Designing an antibody Fv against the thioesterase YigI

The target is YigI, a medium/long-chain acyl-CoA thioesterase from Alphaproteobacteria. Its sequence is: MSLVKHEKLSPFVEFLGVEIVHQGDDRVATLLPPQTVLQNRKGDIHGGVLATLLDTTLGMAARGGMEEQAASSTLSLTVNYLSPARGELLCNARCVRRGRSIRFVEGQVTDNRGEVVATAIATFKVFATNNKSADRPRSGLVE

The site spans several strands and nearby loops, including the N-terminal segment. The starting antibody Fv is: VH: QVQLVQSGAEVRKPGASVKVSCKASGDSYIRYAYSWVRQAPGQGLEWMGSILPFFGFKAYAQKFQGRVTITADESTSTAYMELSSLRSEDTAIYYCARAELSGLAMDSWGKGTLVTVSS VL: DIQMTQSPSTLSASIGDRVTITCRASEGIKDRLAWYQQKPGKAPKLLIYKASNLQSGAPSRFSGSGSGTDFTLTISSLQPDDFATYYCQQSDSYPYTFGGGTKLEIK

Predicted structure:
Amino acid sequence: MSLVKHEKLSPFVEFLGVEIVHQGDDRVATLLPPQTVLQNRKGDIHGGVLATLLDTTLGMAARGGMEEQAASSTLSLTVNYLSPARGELLCNARCVRRGRSIRFVEGQVTDNRGEVVATAIATFKVFATNNKSADRPRSGLVE
Amino acid sequence: QVQLVQSGAEVRKPGASVKVSCKASGDSYIRYAYSWVRQAPGQGLEWMGSILPFFGFKAYAQKFQGRVTITADESTSTAYMELSSLRSEDTAIYYCARAELSGLAMDSWGKGTLVTVSS
Amino acid sequence: DIQMTQSPSTLSASIGDRVTITCRASEGIKDRLAWYQQKPGKAPKLLIYKASNLQSGAPSRFSGSGSGTDFTLTISSLQPDDFATYYCQQSDSYPYTFGGGTKLEIK
Repeated sequence: MSLVKHEKLSPFVEFLGVEIVHQGDDRVATLLPPQTVLQNRKGDIHGGVLATLLDTTLGMAARGGMEEQAASSTLSLTVNYLSPARGELLCNARCVRRGRSIRFVEGQVTDNRGEVVATAIATFKVFATNNKSADRPRSGLVE
Repeated sequence: QVQLVQSGAEVRKPGASVKVSCKASGDSYIRYAYSWVRQAPGQGLEWMGSILPFFGFKAYAQKFQGRVTITADESTSTAYMELSSLRSEDTAIYYCARAELSGLAMDSWGKGTLVTVSS
Repeated sequence: DIQMTQSPSTLSASIGDRVTITCRASEGIKDRLAWYQQKPGKAPKLLIYKASNLQSGAPSRFSGSGSGTDFTLTISSLQPDDFATYYCQQSDSYPYTFGGGTKLEIK
């Protein structure tokens, strides 16, 4: 398993407080510390926050093995919300198929007890850092 | 409150391998990162690698890639570091340390294991 | 690799002095910076995590500040127990790197 330099998260993801725990060639783990601003009145974390956490983490896994400045765009993201999400959340993702420009990734979010609160599958279009063609990603859901 | 208990001092010849253990007691083992940091005599601290036992994820500094193996046994709450192809420059104190996943600061340290490599 | 440049390498000070130690990262590391104290023959001990949070059990005379690339450890009134070597460390990106250390000596 190869190590990569942890990439810089986009401003929105940093605003949410997402932290990188591990970044390798095909596996990535991130963490979302508990924050009251992200919760409803019951203490449940908003589903959109979970989707953002998954999109970011799966996107990082999709770029695995590519150069630091590689970019990606989300083509599809399907999230299954399995139970209420509370407290500190740990997200992990794995790239399951490495096409030249299309990456297939899967991941999940677990809580402090190890319970899976959400799962996802996604596809991403990826670009290499030295590619000078017009194939650079357009603005999208993931950075 | 966690205590990290390391195995005792080791003496090895160049070319040999050494395996150091680090047993965690007190808190739950699962949701922490465990790191190995070494310090040669009179020198600073050098991160060697880490393991995240919950996922089995491992990370090694490039300098040690191919020579270091970090493993964990969840049933005994013990992490291991094995360093192969030893050289005299590997003479150092080897520390294990624990970090919470948020921030990854090493909040608990073992007492260190002296490894001496001499002909 | 993110280089951590720590200064000064050696600092002489008297009991009661205000002491400042600096650490500079070669690129932005947000608040992913820790400070450790190490005494001869002992393991390092965490003082500050996430740049500015005092570790439980650390004396309140220690404080940390900074974000991005420039970080400071301050001891407000130096005590005899504070003569040690201090290290900063970043945990933003692999490999996790330490500064070269600052040896704080009695004047």

Antibody residues carry H: for the heavy chain or L: for the light chain, and are numbered sequentially along each chain. Residues without a prefix belong to the target. Its strands present hydrophobic V21, A29, L31 and L90 alongside polar or charged E19, H22, R27, N92 and T110, while its loops contribute K5 through K8 and E88.

All structures here are computed, and every effect on binding is judged from a model's assessment of the interface, not from measurement.

1. Q: The backbone of H:G103 in CDR-H3 hydrogen bonds to E19. L:Y94 in CDR-L3 rests against L3, H6 and H22, and hydrogen bonds to H22. What do H:G103->R and L:Y94->F do to the starting design? A: They bring a large predicted loss and are dropped. The variant cannot be placed reliably on the target, so contacts offer no explanation. Crowding by arginine and removal of the tyrosine hydroxyl are both possible causes.

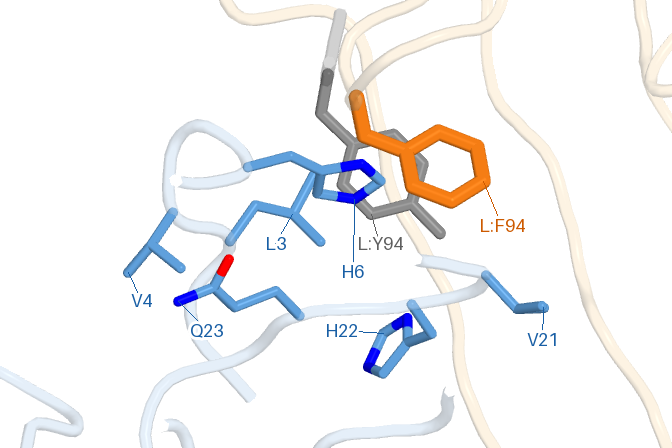
L:Y94->F is laid onto the earlier pose near L3, H6 and H22, with the old side chain gray, the new one orange and target residues blue. Throughout, dashed lines are the polar contacts of just the one model drawn; the description keeps to bonds found in a majority of the models.

2. Q: H:F57 in CDR-H2 lies against H22, R27 and A29, and L:R32 in CDR-L1 forms a salt bridge with E19. How do H:F57->I and L:R32->K fare? A: The variant outperforms the start in silico and becomes the best design so far. Isoleucine keeps only the H22 contact, while lysine retains the salt bridge and also presses against E19. Elsewhere, H:F54 reaches T110 and H:S102 reaches L31, though L:Y94 leaves H6. The smaller side chains may let neighboring loops settle onto the strands.

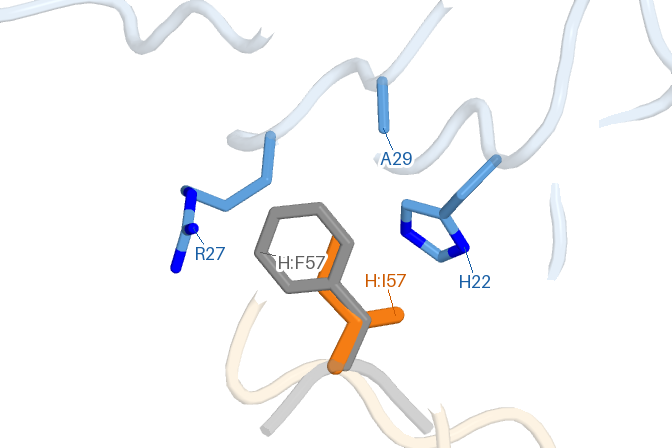
H:F57->I is shown beside H22, R27 and A29.

3. Q: In CDR-H2, H:L52 grazes V21, and H:F54 covers L90 and T110. What follows from H:L52->M with H:F54->Q? A: The pair is predicted to weaken binding and is not kept. Methionine meets V21 and H22, but glutamine hardly reaches L90 or T110, and H:S102 loses L31. A flexible amide may suit this patch poorly, or methionine may shift the loop.

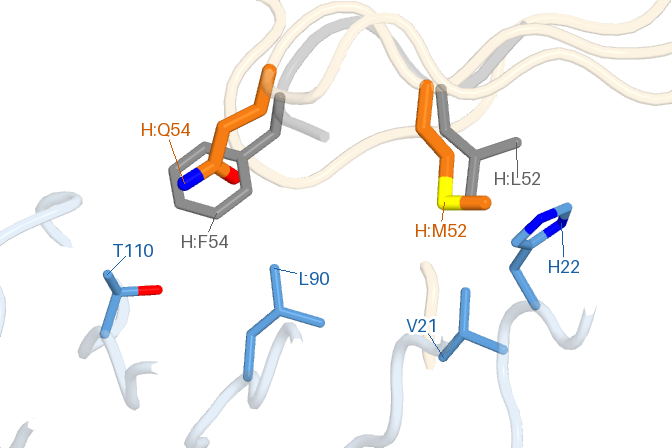
H:F54->Q and H:L52->M appear with V21, H22, L90 and T110.

4. Q: H:Y29 in CDR-H1 has no lasting target contact, whereas H:F54 sits on L90 and T110. What about H:Y29->F and H:F54->I? A: They are predicted to be tolerated, with no advantage to carry forward. H:F29 remains uninvolved, isoleucine only brushes L90, and H:R31 loses its own L90 contact. Close packing at H:54 therefore seems dispensable, at least with a hydrophobic replacement.

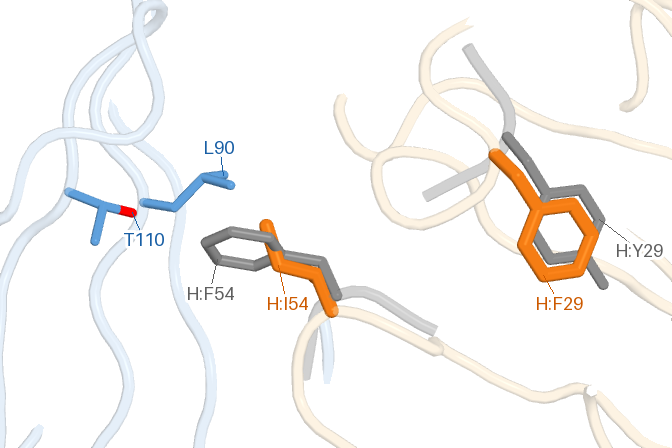
H:F54->I and H:Y29->F are drawn with L90 and T110.

5. Q: H:A59 in CDR-H2 skims L3, while L:Y94 contacts L3 and H22 and hydrogen bonds to the latter. Do H:A59->V and L:Y94->H change anything? A: Predicted binding stays about level, and neither is adopted. Valine grazes H22, and histidine lightly meets L3, V4, H22 and Q23. L:S93 gains contact with K5 as H:G103 loses its bond to E19. Another polar aromatic ring may be an adequate stand-in for tyrosine, even without the hydrogen bond.

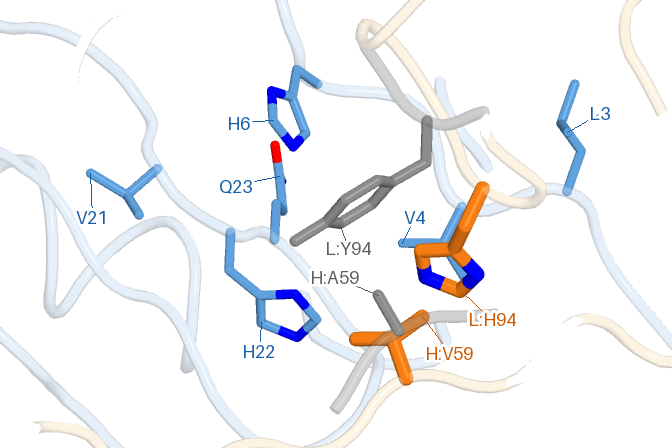
L:Y94->H and H:A59->V are shown near L3, V4, H22 and Q23.

6. Q: H:K58 in CDR-H2 just reaches H22. H:S102 in CDR-H3 hydrogen bonds to E19 and leans on L31. What is the effect of H:K58->H and H:S102->W? A: The variant performs about equally in silico and is set aside. Histidine stays marginal, and tryptophan spreads over E19, L31 and P33. This broader packing may offset the lost hydrogen bonds from H:S102 and H:G103 to E19.

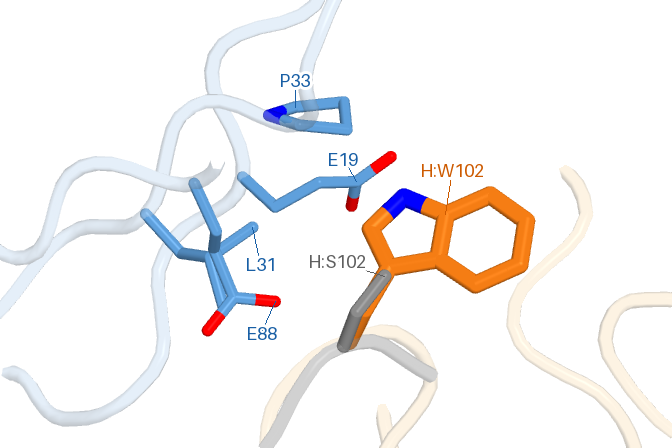
H:S102->W appears among E19, L31, P33 and E88.

7. Q: L:E27 in CDR-L1 forms a salt bridge with K5, and L:S93 in CDR-L3 lies against H6, hydrogen bonding to its backbone. How do L:E27->D and L:S93->A compare? A: They give a predicted gain, and both join the best design so far. Aspartate only brushes K5, but alanine packs against that lysine and the L:G28 backbone hydrogen bonds to it. H:L104 also meets V21. This rearrangement apparently outweighs its costs: E19 loses its H:G103 hydrogen bond and L:K32 salt bridge, L:Y94 leaves L3, and positive L:K30 approaches positive K5.

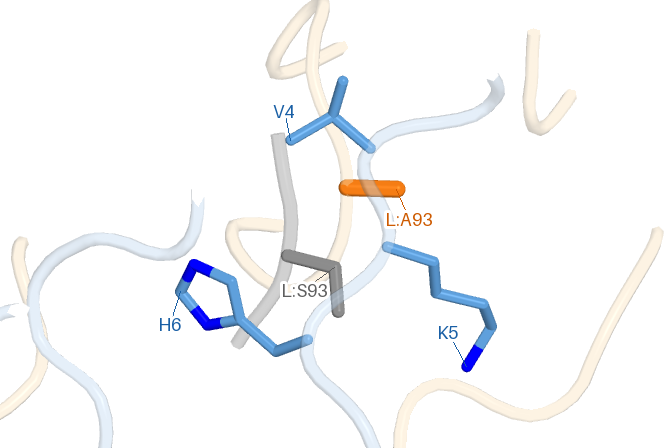
L:S93->A is shown beside V4, K5 and H6.

8. Q: L:K30 in CDR-L1 sits near K5, bonds to the H6 backbone and rests on K8. L:Y94 packs and hydrogen bonds with both V4 and H22. What happens with L:K30->L and L:Y94->N? A: The pair is predicted to be severely damaging and is discarded. Leucine finds no steady partner, asparagine contacts only L3, and H:L104 loses V21. Giving up contacts in both light-chain loops probably costs more than relieving charge repulsion returns.

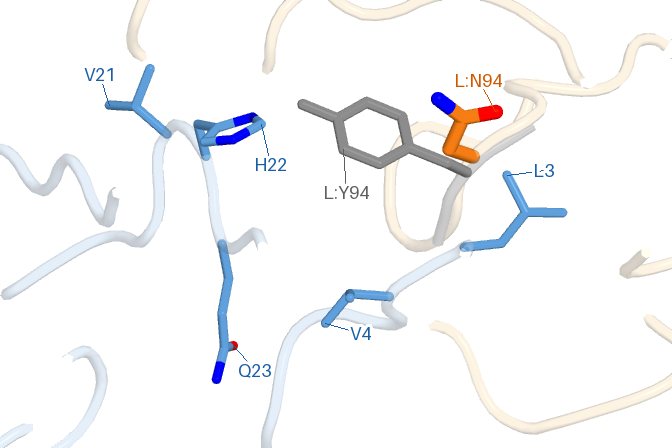
L:Y94->N is drawn with L3, V4, V21 and H22.

9. Q: H:F55 in CDR-H2 nestles against A29, L90 and N92, with its backbone bonded to R27, and H:I57 touches H22. How does the design respond to H:F55->Y and H:I57->V? A: It underperforms in silico, so neither stays. Valine keeps H22 and adds R27, but tyrosine loses A29, and H:F54 comes off L90 amid other shifts. The added hydroxyl may fit poorly in this largely hydrophobic patch, although its effect is not isolated.

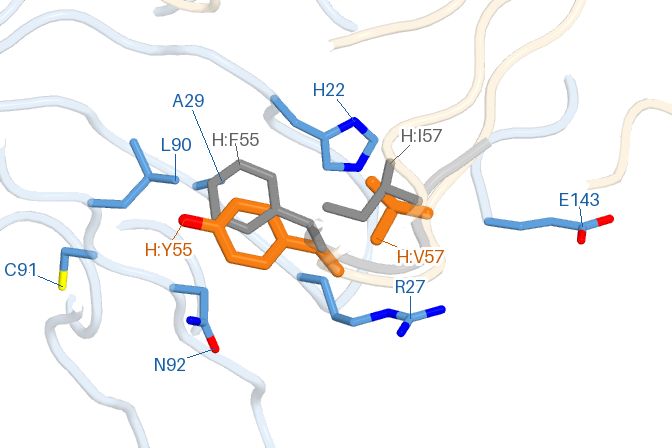
H:F55->Y and H:I57->V appear with H22, R27, A29, L90 and N92.

10. Q: H:S102 bonds to E19 and touches L31, while L:S91 in CDR-L3 grazes H6. What do H:S102->R and L:S91->A bring? A: There is no clear predicted gain or loss, and the best design so far stands. Arginine forms a salt bridge with E19 and lies along L31 and P33, while alanine still grazes H6. K5 swaps its salt bridge from L:D92 to L:D27. The new charge pair at E19 may only repay the cost of shedding water.

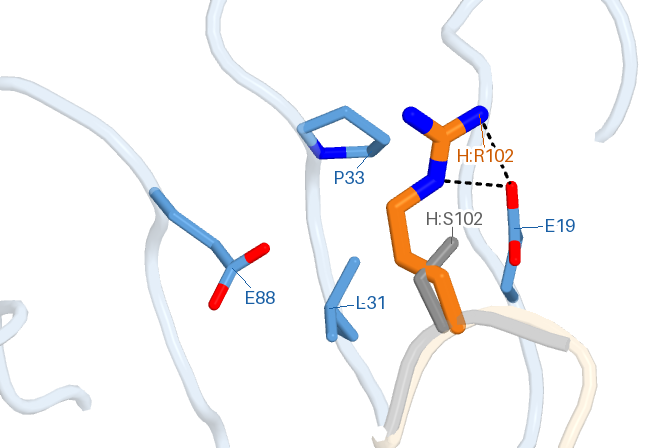
H:S102->R is shown among E19, L31, P33 and E88.

11. Q: H:F55 occupies the patch formed by A29, L90 and N92, and H:S102 engages E19 and L31. Where do H:F55->A and H:S102->V lead? A: They lead to a predicted loss and are left behind. Alanine retains only the backbone bond to R27. Valine keeps L31 but cannot hydrogen bond to E19 through its side chain. H:F54 also loses T110, and H:L101 trades L90 for L31. Since other substitutions at H:102 are tolerated, the missing ring is the likelier cause.

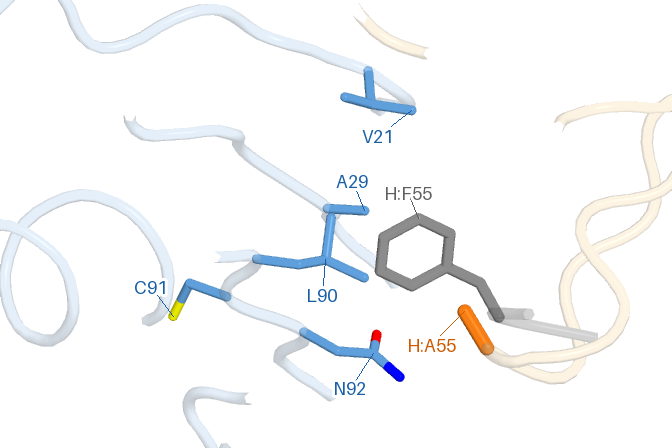
H:F55->A is drawn beside A29, L90 and N92.

12. Q: H:F55 lies on A29, L90 and N92, and L:Y94 holds V4 and H22. What comes of H:F55->E with L:Y94->I? A: These substitutions are predicted to weaken binding and are not retained. Glutamate keeps R27, L90 and N92 but loses A29, while isoleucine merely skims L3, V4 and H22. Placing a charge beside L90 and removing the polar ring at L:94 could each contribute.

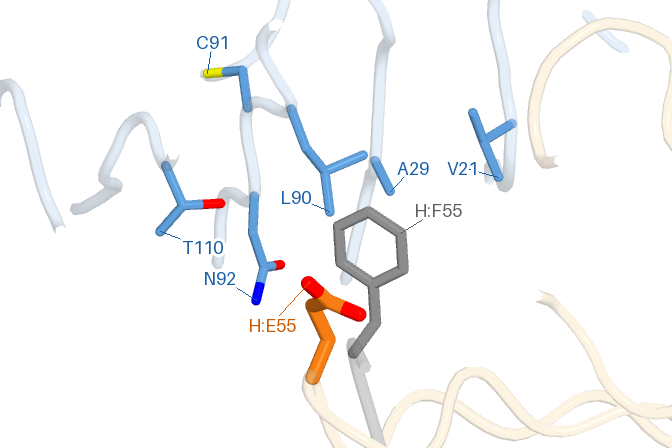
H:F55->E appears near V21, A29, L90 and N92.

13. Q: L:K30 contacts H6 and K8 close to the like charge of K5, and L:Y96 in CDR-L3 lightly touches H6 and V21. How do L:K30->G and L:Y96->R perform? A: They are predicted to be tolerated but do not displace the best design so far. Glycine has no steady contact, and arginine remains peripheral. Among other shifts, H:Y60 gains a backbone bond with M1 and L:K32 loses its bond to H6. Relief of repulsion may balance the lost contacts.

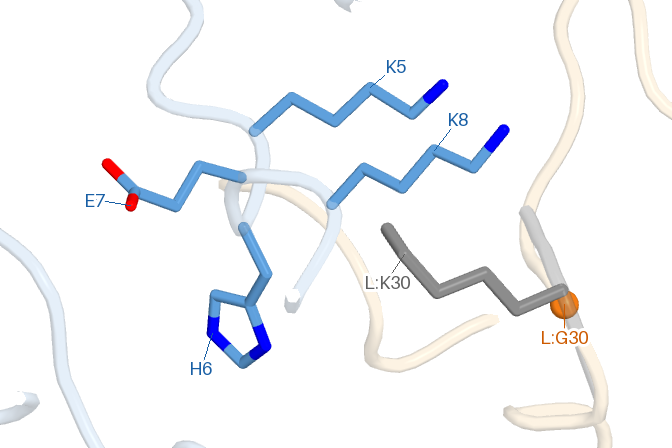
L:K30->G is shown alongside K5, H6, E7 and K8.

14. Q: H:F54 rests on L90 and T110, while L:K30 meets H6 and K8 near K5. What results from H:F54->H and L:K30->Q? A: The pair is predicted to be advantageous, and both are kept. Histidine preserves the L90 and T110 packing. Glutamine keeps K8 and hydrogen bonds to the backbones of H6 and E7. K5 switches its salt bridge from L:D92 to L:D27, L:K32 settles against H6, and H:R31 gains a bond to the E88 backbone. Removing repulsion while keeping a hydrogen bond donor plausibly helps, though histidine may share the credit.

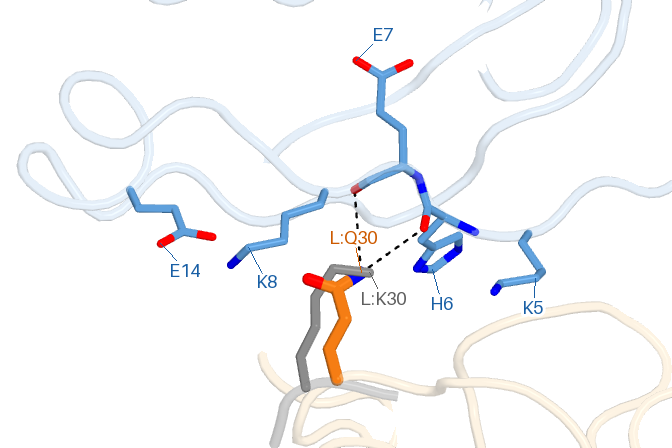
L:K30->Q is drawn with K5, H6, E7 and K8.

Variant 14 is the best overall, with a confidently modelled interface and a large predicted gain over the start. It carries H:F54->H, H:F57->I, L:E27->D, L:K30->Q, L:R32->K and L:S93->A. Its sequence is: VH: QVQLVQSGAEVRKPGASVKVSCKASGDSYIRYAYSWVRQAPGQGLEWMGSILPHFGIKAYAQKFQGRVTITADESTSTAYMELSSLRSEDTAIYYCARAELSGLAMDSWGKGTLVTVSS VL: DIQMTQSPSTLSASIGDRVTITCRASDGIQDKLAWYQQKPGKAPKLLIYKASNLQSGAPSRFSGSGSGTDFTLTISSLQPDDFATYYCQQSDAYPYTFGGGTKLEIK

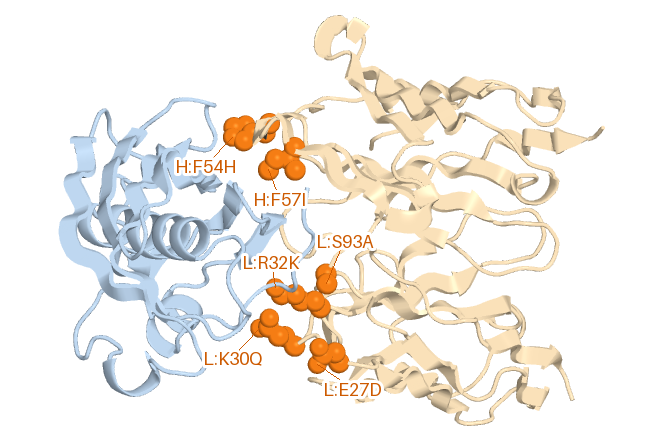
The final complex shows the target in pale blue, the binder in pale orange and the side chains that differ from the start as orange spheres.

What does this target want? Because the substitutions come in pairs, preferences at single positions are inferences. Over the strands, the predictions favor phenylalanine at H:55 against A29, L90 and N92, a ring such as histidine at H:54, and isoleucine at H:57. H:L101 and H:L104 cover V21, while H:R31 and L:K50 pair with E88 and E19 respectively, although none of these is varied. Serine suffices at H:102, where larger side chains add contacts without a predicted gain.

Along the N-terminal segment, the predictions favor aspartate at L:27 and alanine at L:93 around K5, a neutral hydrogen bond donor at L:30, and lysine at L:32 beside H6. They also favor a polar aromatic ring at L:94 facing H22. They argue against shrinking H:F55 or making it polar, against nonpolar or nonaromatic residues at L:94 and, more tentatively, against bulk at H:G103.